# Mutating a nanobody against a pentapeptide repeat protein

The target is a pentapeptide repeat-containing protein from Eubacteriales, possibly a single domain of it, and the binder is a 117-residue nanobody.

Target sequence: MLKHLDLSQFTLNEKMYIENANIQNCKISEIQNRICVISKCNFYNVVFENSFYEVYATFKECKFIKCMFRDTFEGEDLELLVKDNIFIDCVFENISYRSFQVQSNVTYSKFVNCNFSNIKMEGDLSFIGLEFQGGKIDNFNFYGNQIMQNNFLDLQIKDMNLNCAFIENRMERIDFKGTKISGYCRDNIFIECEPNGIMP

Starting nanobody: QVQLVESGGGLVQAGGSLRLSCAASGITISEYNMAWYRQDPGKQRALVARIYFGDIAGYDDSVKGRFTISRDNAKNTVHLQMNSLKPEDTAVYYCNALDPVTMEDYWGQGTQVTVSS

Structure prediction before any mutation:
């Protein structure tokens, strides 16, 4: 059983700022801060659950190894910024994200052997410059602005629905049988892919 | 030149209905994320409803079940059917078109909706 880590020591005026920390073998839950900025941190075997509700969250230049994000990132009119991070052997599950007031961006991050399940993302959201290498995607629904300039390699996809501008992505050794892409779709590169189910 | 022209606003009693329309020119609405926003005096515009590719719609929680966004691609027109209106629905309603490729958007001039108790 992982012990809960109390992050209150990183709080100033109801805002949480964590920089250059090494955090491992713990559980982080029920974050109450309105604004959280986590940068240049290393997380190993950490479970984030029931967290980042009604929180403006920034994750930048971090490494997450064997971490889990469960039942997180929920609220209205939130901003989520994820940039320049590396995720290795991570699990993302049961995420329901909505924002229509502020553009959220997941950019320039790498996901190696990560599993995504039961994900719904809706609103002003863009995925730009991401790299996915291995792992699984199941029941993933994206109703956003852009999925652009990403690399997808050796993913196992069971159920994925993308409603956006899907542009300049590179896919290699992907079976898209369980995938539906709706919207503007151009300038994508497919290498050794199973093309059924992605053509309009 | 892109133009979005709203119509259908007006004065209505609580519990009544209105149908807003947004006629678009200079763009093809099937290629855009079309939306209705509202603005209260002294506040920023807030999303009411958005229609995505394939006519999938998203709504602010305050209007779910009462408002329906739709579009007619042949007429290049977007609609907002507003049922069970409440006084708190009183606002200026704006049509919005967002180009998801360039992230550039366009706005109409707005139409006033007033709901009396």
């Amino acid at each position: 059983m992982l012990k809960h880590l109390d992050l209150s020591q990183f709080t100033l005026n109801e805002k949480m700022y964590i920089e250059n920390a090494n955090i491992q073998n713990c559980k982080i839950s029920e974050i109450q801060n309105r604004i959280c900025v986590i940068s240049k941190c290393n997380f190993y075997n950490v479970v984030f659950e029931n967290s980042f509700y009604e929180v403006y969250a920034t994750f930048k230049e971090c490494k997450f190894i064997k971490c889990m994000f469960r039942d997180t990132f929920e609220g209205e009119d939130l901003e989520l910024l994820v940039k320049d991070n590396i995720f290795i052997d991570c699990v993302f599950e049961n995420i329901s994200y909505r924002s229509f007031q502020v553009q959220s961006n997941v950019t320039y991050s790498k996901f190696v052997n990560c599993n995504f399940s039961n994900i719904k993302m809706e609103g002003d959201l863009s995925f730009i410059g991401l790299e996915f290498q291995g792992g699984k995607i199941d029941n993933f629904n994206f109703y956003g602005n852009q999925i652009m300039q990403n690399n997808f390699l050796d993913l196992q996809i069971k159920d994925m629905n993308l409603n956006c501008a899907f542009i300049e992505n590179r896919m290699e050794r992907i079976d898209f049988k369980g995938t539906k892409i709706s919207g503007y779709c151009r300038d994508n590169i497919f290498i050794e892919c199973e093309p059924n189910g992605i053509m309009p | 030149q892109v133009q979005l022209v709203e119509s259908g606003g007006g004065l209505v009693q609580a519990g009544g209905s209105l149908r807003l329309s947004c006629a678009a020119s200079g763009i093809t609405i099937s290629e855009y994320n079309m939306a209705w926003y509202r603005q209260d005096p002294g506040k920023q515009r807030a999303l009411v409803a958005r229609i995505y590719f394939g006519d999938i719609a998203g709504y602010d929680d305050s209007v779910k079940g009462r408002f329906t966004i739709s579009r007619d691609n042949a007429k290049n027109t977007v609609h907002l059917q507003m049922n069970s209106l409440k006084p708190e629905d009183t606002a200026v309603y704006y049509c919005n078109a967002l180009d998801p490729v360039t992230m550039e958007d366009y706005w109409g001039q707005g139409t006033q909706v007033t709901v009396s108790s």

Residues are numbered sequentially along each chain, not by an antibody scheme. The site spans strands and adjoining loops, mixing aromatic side chains (F100, Y143, Y184) with acidic (E76, E122, D124) and amide ones (N145, Q146, N163).

Nothing here is measured: every structure and effect on binding is a computed prediction. Each mutant is made from and compared with the template, the best design so far, which is initially the starting nanobody.

## 1. Y52->F

Computed binding goes down with Y52->F. In the template, CDR2 residue Y52 rests against the target's E122 and Y143. Phenylalanine keeps Y143 and reaches G144 but leaves E122, which suggests that the hydroxyl suits this polar edge. New hydrogen bonds from the binder's framework to target Q101 do not compensate.

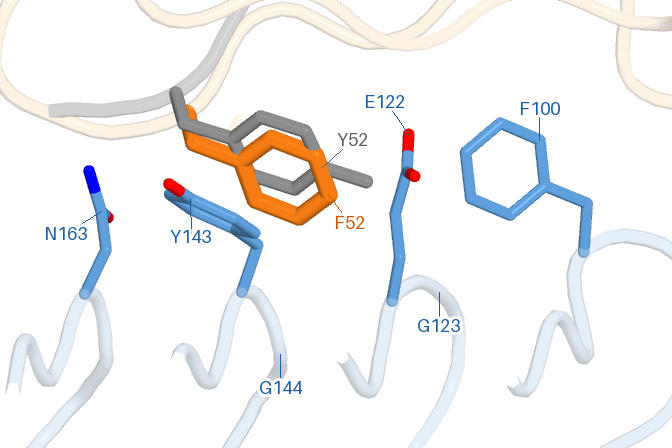
Y52->F near target E122, Y143 and G144, with the old side chain gray, the new one orange and target residues blue. Each close-up shows one of several predicted models, with close polar atoms joined by dashes; the discussion ignores those that don't recur across predictions.

## 2. F53->H

F53->H is predicted to be very damaging. The binder's F53, in CDR2, lies across target N163, C164, S182 and G183, and a backbone hydrogen bond links it to N163. The mutant cannot be placed reliably; a smaller, more polar ring probably covers this patch less well.

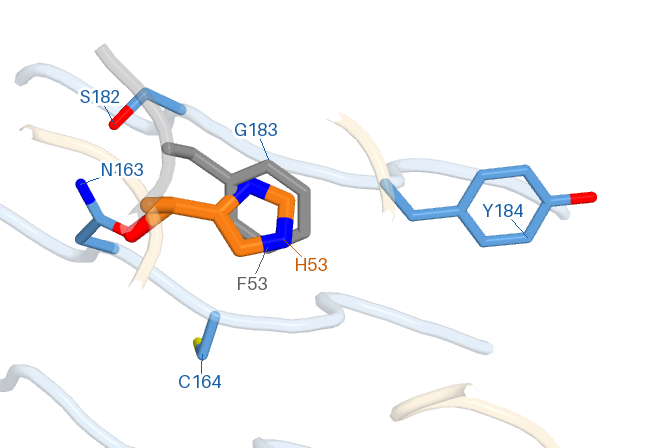
F53->H beside target N163, C164, S182 and G183.

## 3. M103->L

With M103->L, computed binding falls. This CDR3 methionine leans on target N145 and Q146. Branched leucine may adapt to them less easily in this template, but its position is too uncertain to tell.

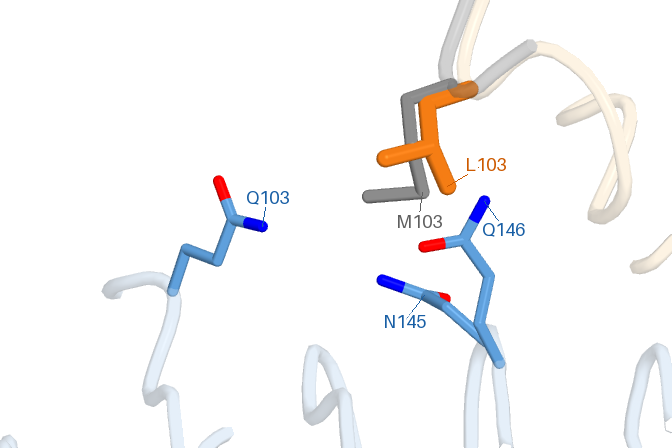
M103->L with target Q103, N145 and Q146.

## 4. Y52->L

Y52->L sends computed binding sharply down. The mutant has no dependable docking to compare with tyrosine's contacts at target E122 and Y143. Since leucine fares worse than phenylalanine, the flat ring seems to matter as well as the hydroxyl.

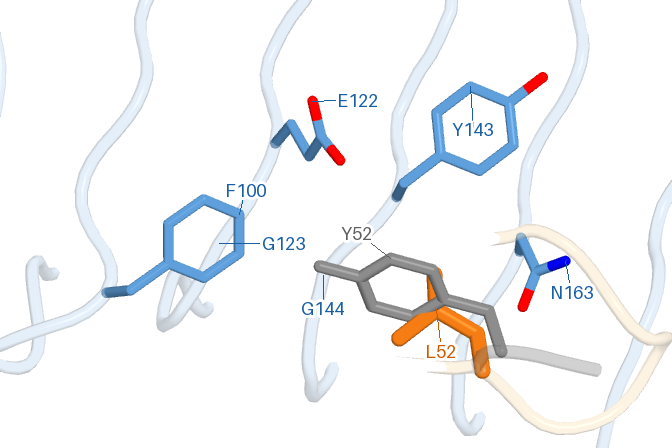
Y52->L overlaid on the template's pose, near target E122 and Y143.

## 5. R50->N/G58->T

The CDR2 pair R50->N/G58->T is predicted to be severely damaging, and leaves the binding mode unresolved. The binder's R50 forms a salt bridge with target D124, while G58 only grazes E122. Losing that charge is a plausible cause, though the mutations cannot be separated here.

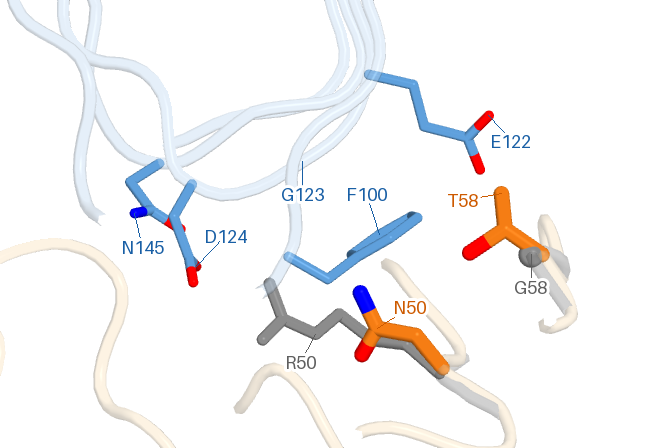
R50->N/G58->T overlaid on the template's pose, near target E122 and D124.

## 6. R50->Y/G58->M

Computed binding drops steeply for R50->Y/G58->M. Tyrosine cannot supply arginine's charge to target D124, and methionine adds a long side chain near E122 where there was none. With no trustworthy complex, either could be responsible.

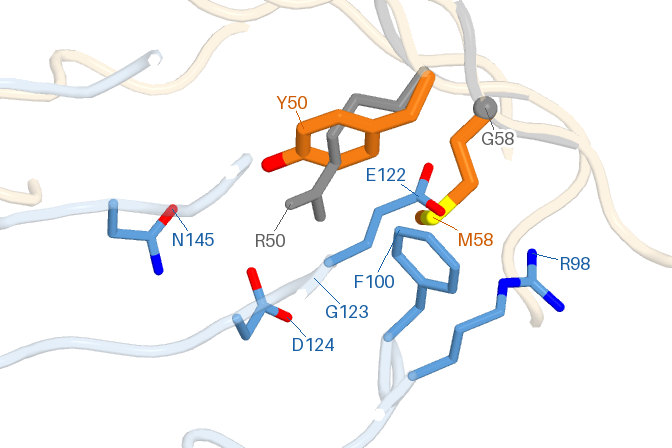
R50->Y/G58->M overlaid on the template's pose, near target F100, E122 and D124.

## 7. P100->Y

P100->Y carries a heavy predicted penalty. The binder's P100, in CDR3, sits against target N145 and has a backbone hydrogen bond to Q146. Proline restricts the backbone, so a bulky tyrosine may both loosen the loop and crowd it, although the mutant's placement is uncertain.

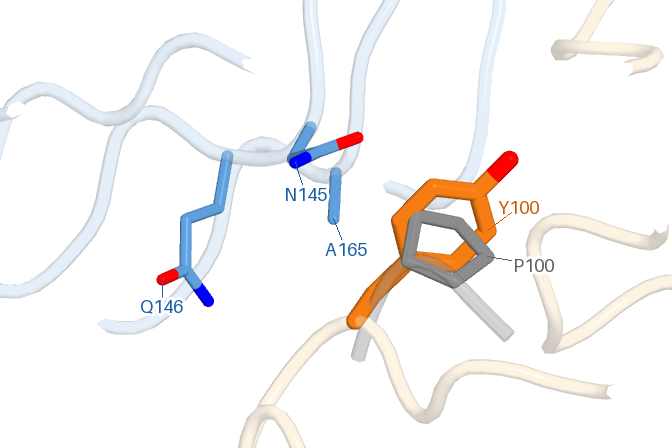
P100->Y beside target N145, Q146 and A165.

## 8. Y52->D

For Y52->D, computed binding goes far down and no clear docking emerges. Aspartate removes the ring that meets target Y143 and would bring a negative charge toward E122. Both changes probably count against it.

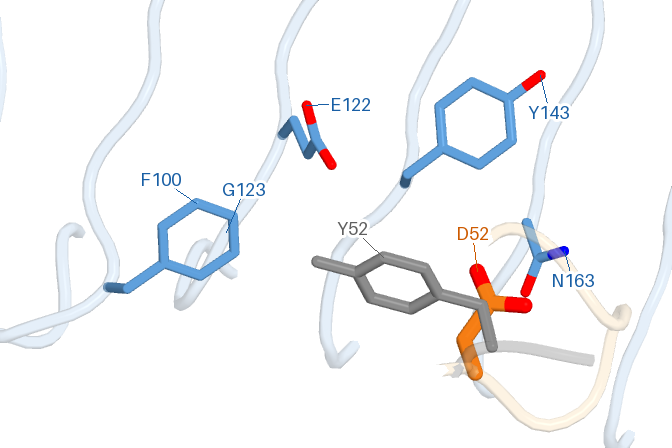
Y52->D overlaid on the template's pose, near target E122 and Y143.

## 9. G58->F

On its own, G58->F is predicted to be highly damaging. The binder's glycine makes little contact with target E122, so there is hardly an interaction to lose. The mutant's geometry is unreliable, but a large, nonpolar ring probably fits poorly beside that carboxylate.

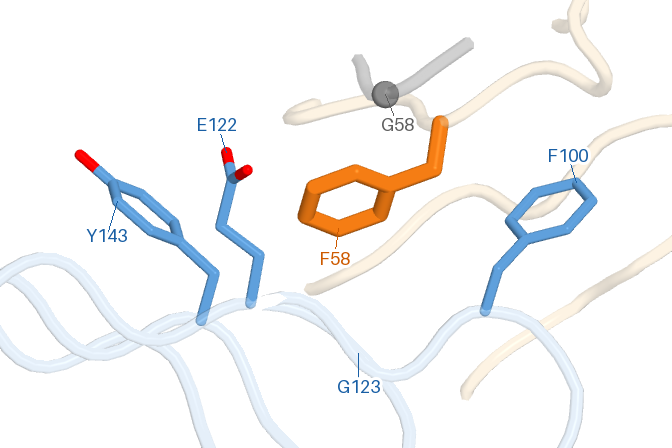
G58->F among target F100, E122 and Y143.

## 10. F53->L/Y59->R

F53->L/Y59->R greatly lowers computed binding and yields no credible complex. Leucine removes the aromatic face from the target patch around N163. The binder's Y59, also in CDR2, has a backbone hydrogen bond to target R98, and arginine could introduce repulsion there. Neither effect is isolated.

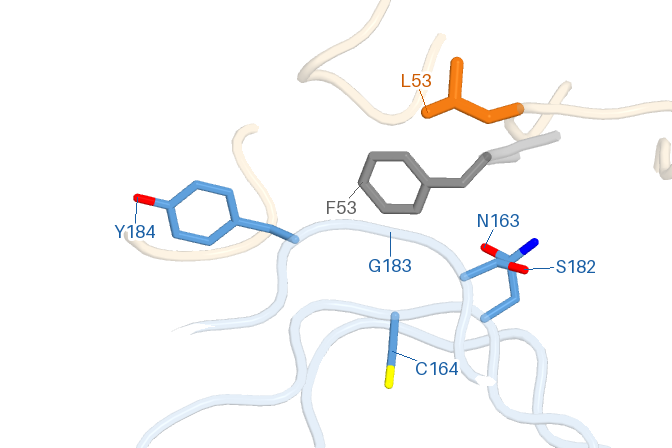
F53->L overlaid on the template's pose, near target N163, C164 and G183.

## 11. R50->F

A large fall in computed binding follows R50->F. The mutant cannot be positioned with confidence, and phenylalanine has no charge for target D124. This single mutation supports the inference that the salt bridge is important, in keeping with both earlier pairs that replace R50.

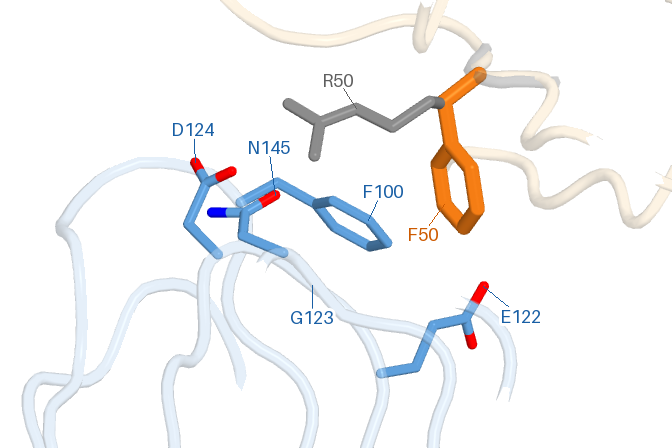
R50->F overlaid on the template's pose, near target F100 and D124.

## 12. P100->N/V101->N

In CDR3, P100->N/V101->N is predicted to do major damage. Both original residues have backbone hydrogen bonds to target Q146; proline also contacts N145, and valine nestles against I167 and Y184. Asparagines presumably sacrifice loop rigidity and hydrophobic contact together, but the docking is too doubtful to confirm it.

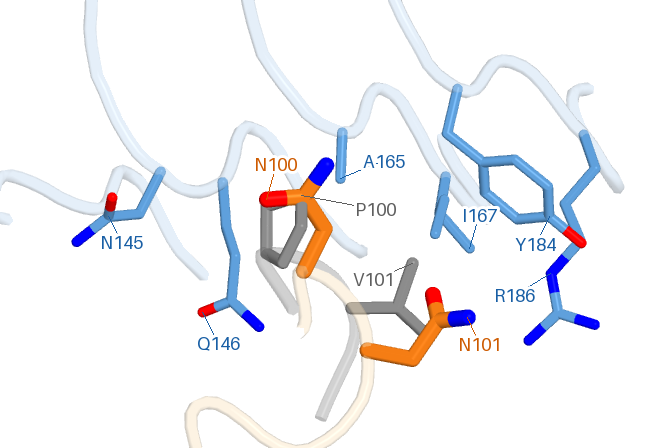
P100->N/V101->N overlaid on the template's pose, near target Q146, I167 and Y184.

## 13. L98->Q/M103->H

Computed binding goes down a long way with L98->Q/M103->H. The binder's L98, in CDR3, just brushes target D124 and N145, while M103 lies along N145 and Q146. Both replacements are more polar, but without a settled complex the contacts cannot explain the loss.

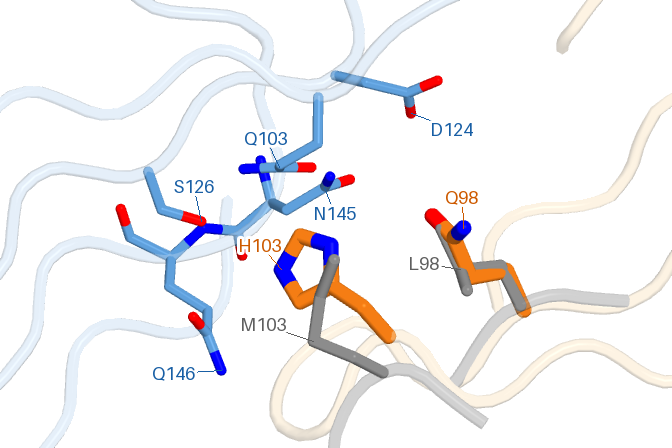
L98->Q/M103->H overlaid on the template's pose, near target D124, N145 and Q146.

## 14. F53->W/G58->H

F53->W/G58->H is predicted to be damaging. Tryptophan keeps most of phenylalanine's contacts but gives up target S182. Histidine, replacing a glycine that scarcely reaches the target, hydrogen-bonds to R98 and meets F100. Meanwhile binder Y52 loses its packing with E122, and P100 with N145, so the larger rings may be accommodated at the expense of the fit elsewhere.

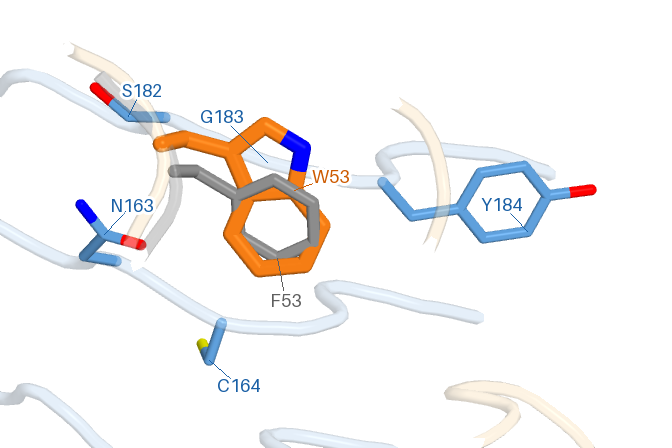
F53->W beside target N163, C164, S182 and G183.

## 15. L98->K

Computed binding goes up with L98->K, and this mutant becomes the template. Like leucine, lysine only skims target D124 and N145, though binder M103 gains contact with Q103. No salt bridge from the lysine is modelled here, but a positive charge near D124 could help at longer range.

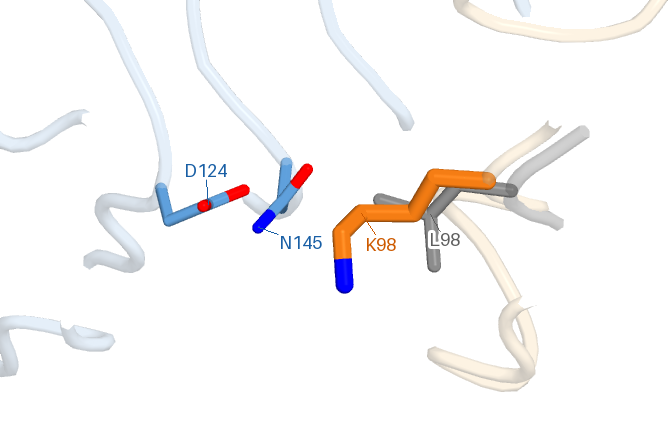
L98->K with target D124 and N145.

## 16. I56->L

I56->L lowers computed binding. Either isomer at this CDR2 position rests on target Y143, so the cost seems indirect. Binder E31 and Y52 lose hydrogen bonds that the current template makes to Y184 and E122, and F53 trades S182 for A165. New bonds from binder N33 to N145 and L47 to Q101 apparently fall short of compensating.

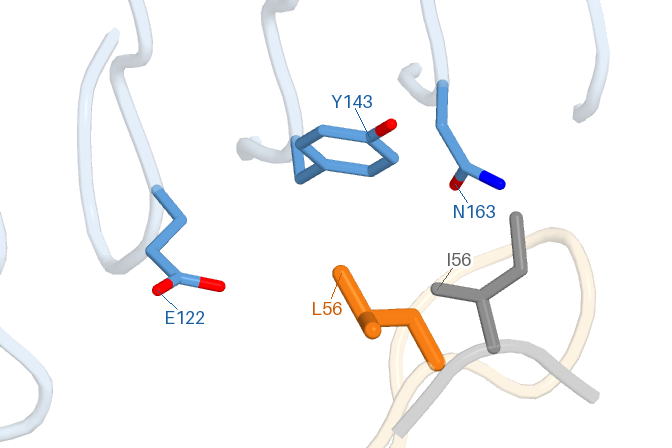
I56->L near target E122, Y143 and N163.

## 17. I56->V/G58->S

I56->V/G58->S is predicted to be advantageous, and both mutations join K98 in the template. Valine keeps the contact with target Y143, and serine hydrogen-bonds to E122, which glycine hardly reached. Binder Y52 moves its hydrogen bond from E122 to the G123 backbone, R50 gains target F100 and V101 gains A165, while E31 loses its bond to Y184. A small hydroxyl plausibly suits the carboxylate, but neither mutation is tested alone.

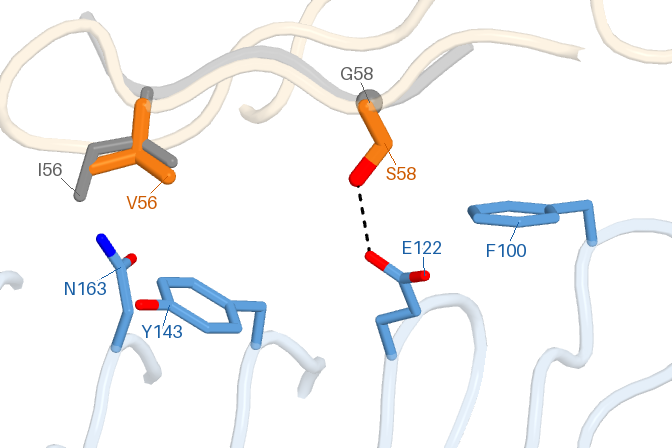
I56->V/G58->S among target F100, E122 and Y143.

## 18. M103->L

Made on this template, M103->L raises computed binding and is kept. Leucine touches the same target residues as methionine: Q103, N145 and Q146. Elsewhere, binder E31 regains its backbone hydrogen bond to Y184, F53 reaches Y184 and K98 settles against N145, while V101 leaves A165. The same mutation is predicted to be damaging in mutant 3, so its value appears to depend on the mutations acquired since.

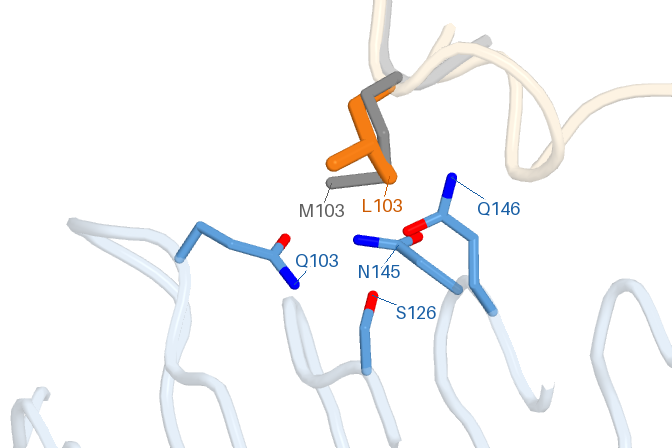
M103->L with target Q103, N145 and Q146.

## What this target wants

The best design is mutant 18, carrying I56->V/G58->S/L98->K/M103->L. Its computed binding is far above that of the starting nanobody, and its interface is modelled with confidence.

Final nanobody: QVQLVESGGGLVQAGGSLRLSCAASGITISEYNMAWYRQDPGKQRALVARIYFGDVASYDDSVKGRFTISRDNAKNTVHLQMNSLKPEDTAVYYCNAKDPVTLEDYWGQGTQVTVSS

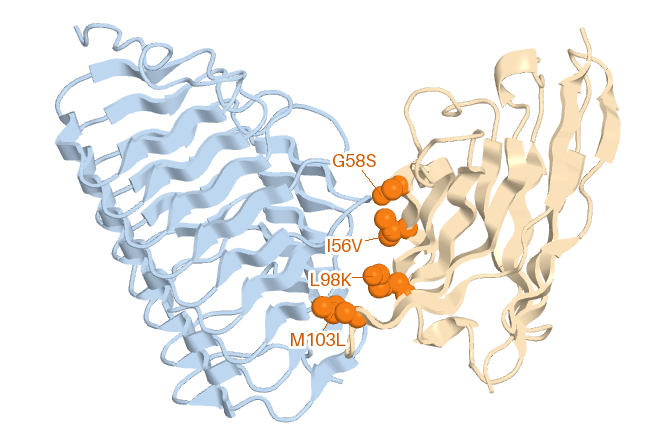
The final complex, with the target pale blue, the binder pale orange and side chains that differ from the start as orange spheres.

The predictions favor positive charge facing target D124, where binder R50 and K98 both form salt bridges in the final model. In CDR2 they favor tyrosine at 52 against target Y143 and the G123 backbone, and phenylalanine at 53 over N163, G183 and Y184. Valine at 56 and serine at 58, as a pair, provide compact contact with Y143 and a hydrogen bond to E122.

In CDR3, the predicted preference is to keep P100 and hydrophobic V101 against the target's N145, Q146, I167 and Y184, with leucine at 103 once the other mutations are present. The binder's framework contributes too, with Y37 and L47 at target F100 and R45 at Q101. Binder D60 and D61 remain near the like-charged target E76, an untested liability.

The predictions argue against removing the charge at binder position 50, giving up the tyrosine at 52, placing a polar ring at 53 or a bulky hydrophobe at 58, and replacing the proline at 100. Even conservative swaps are best judged in the template that will carry them.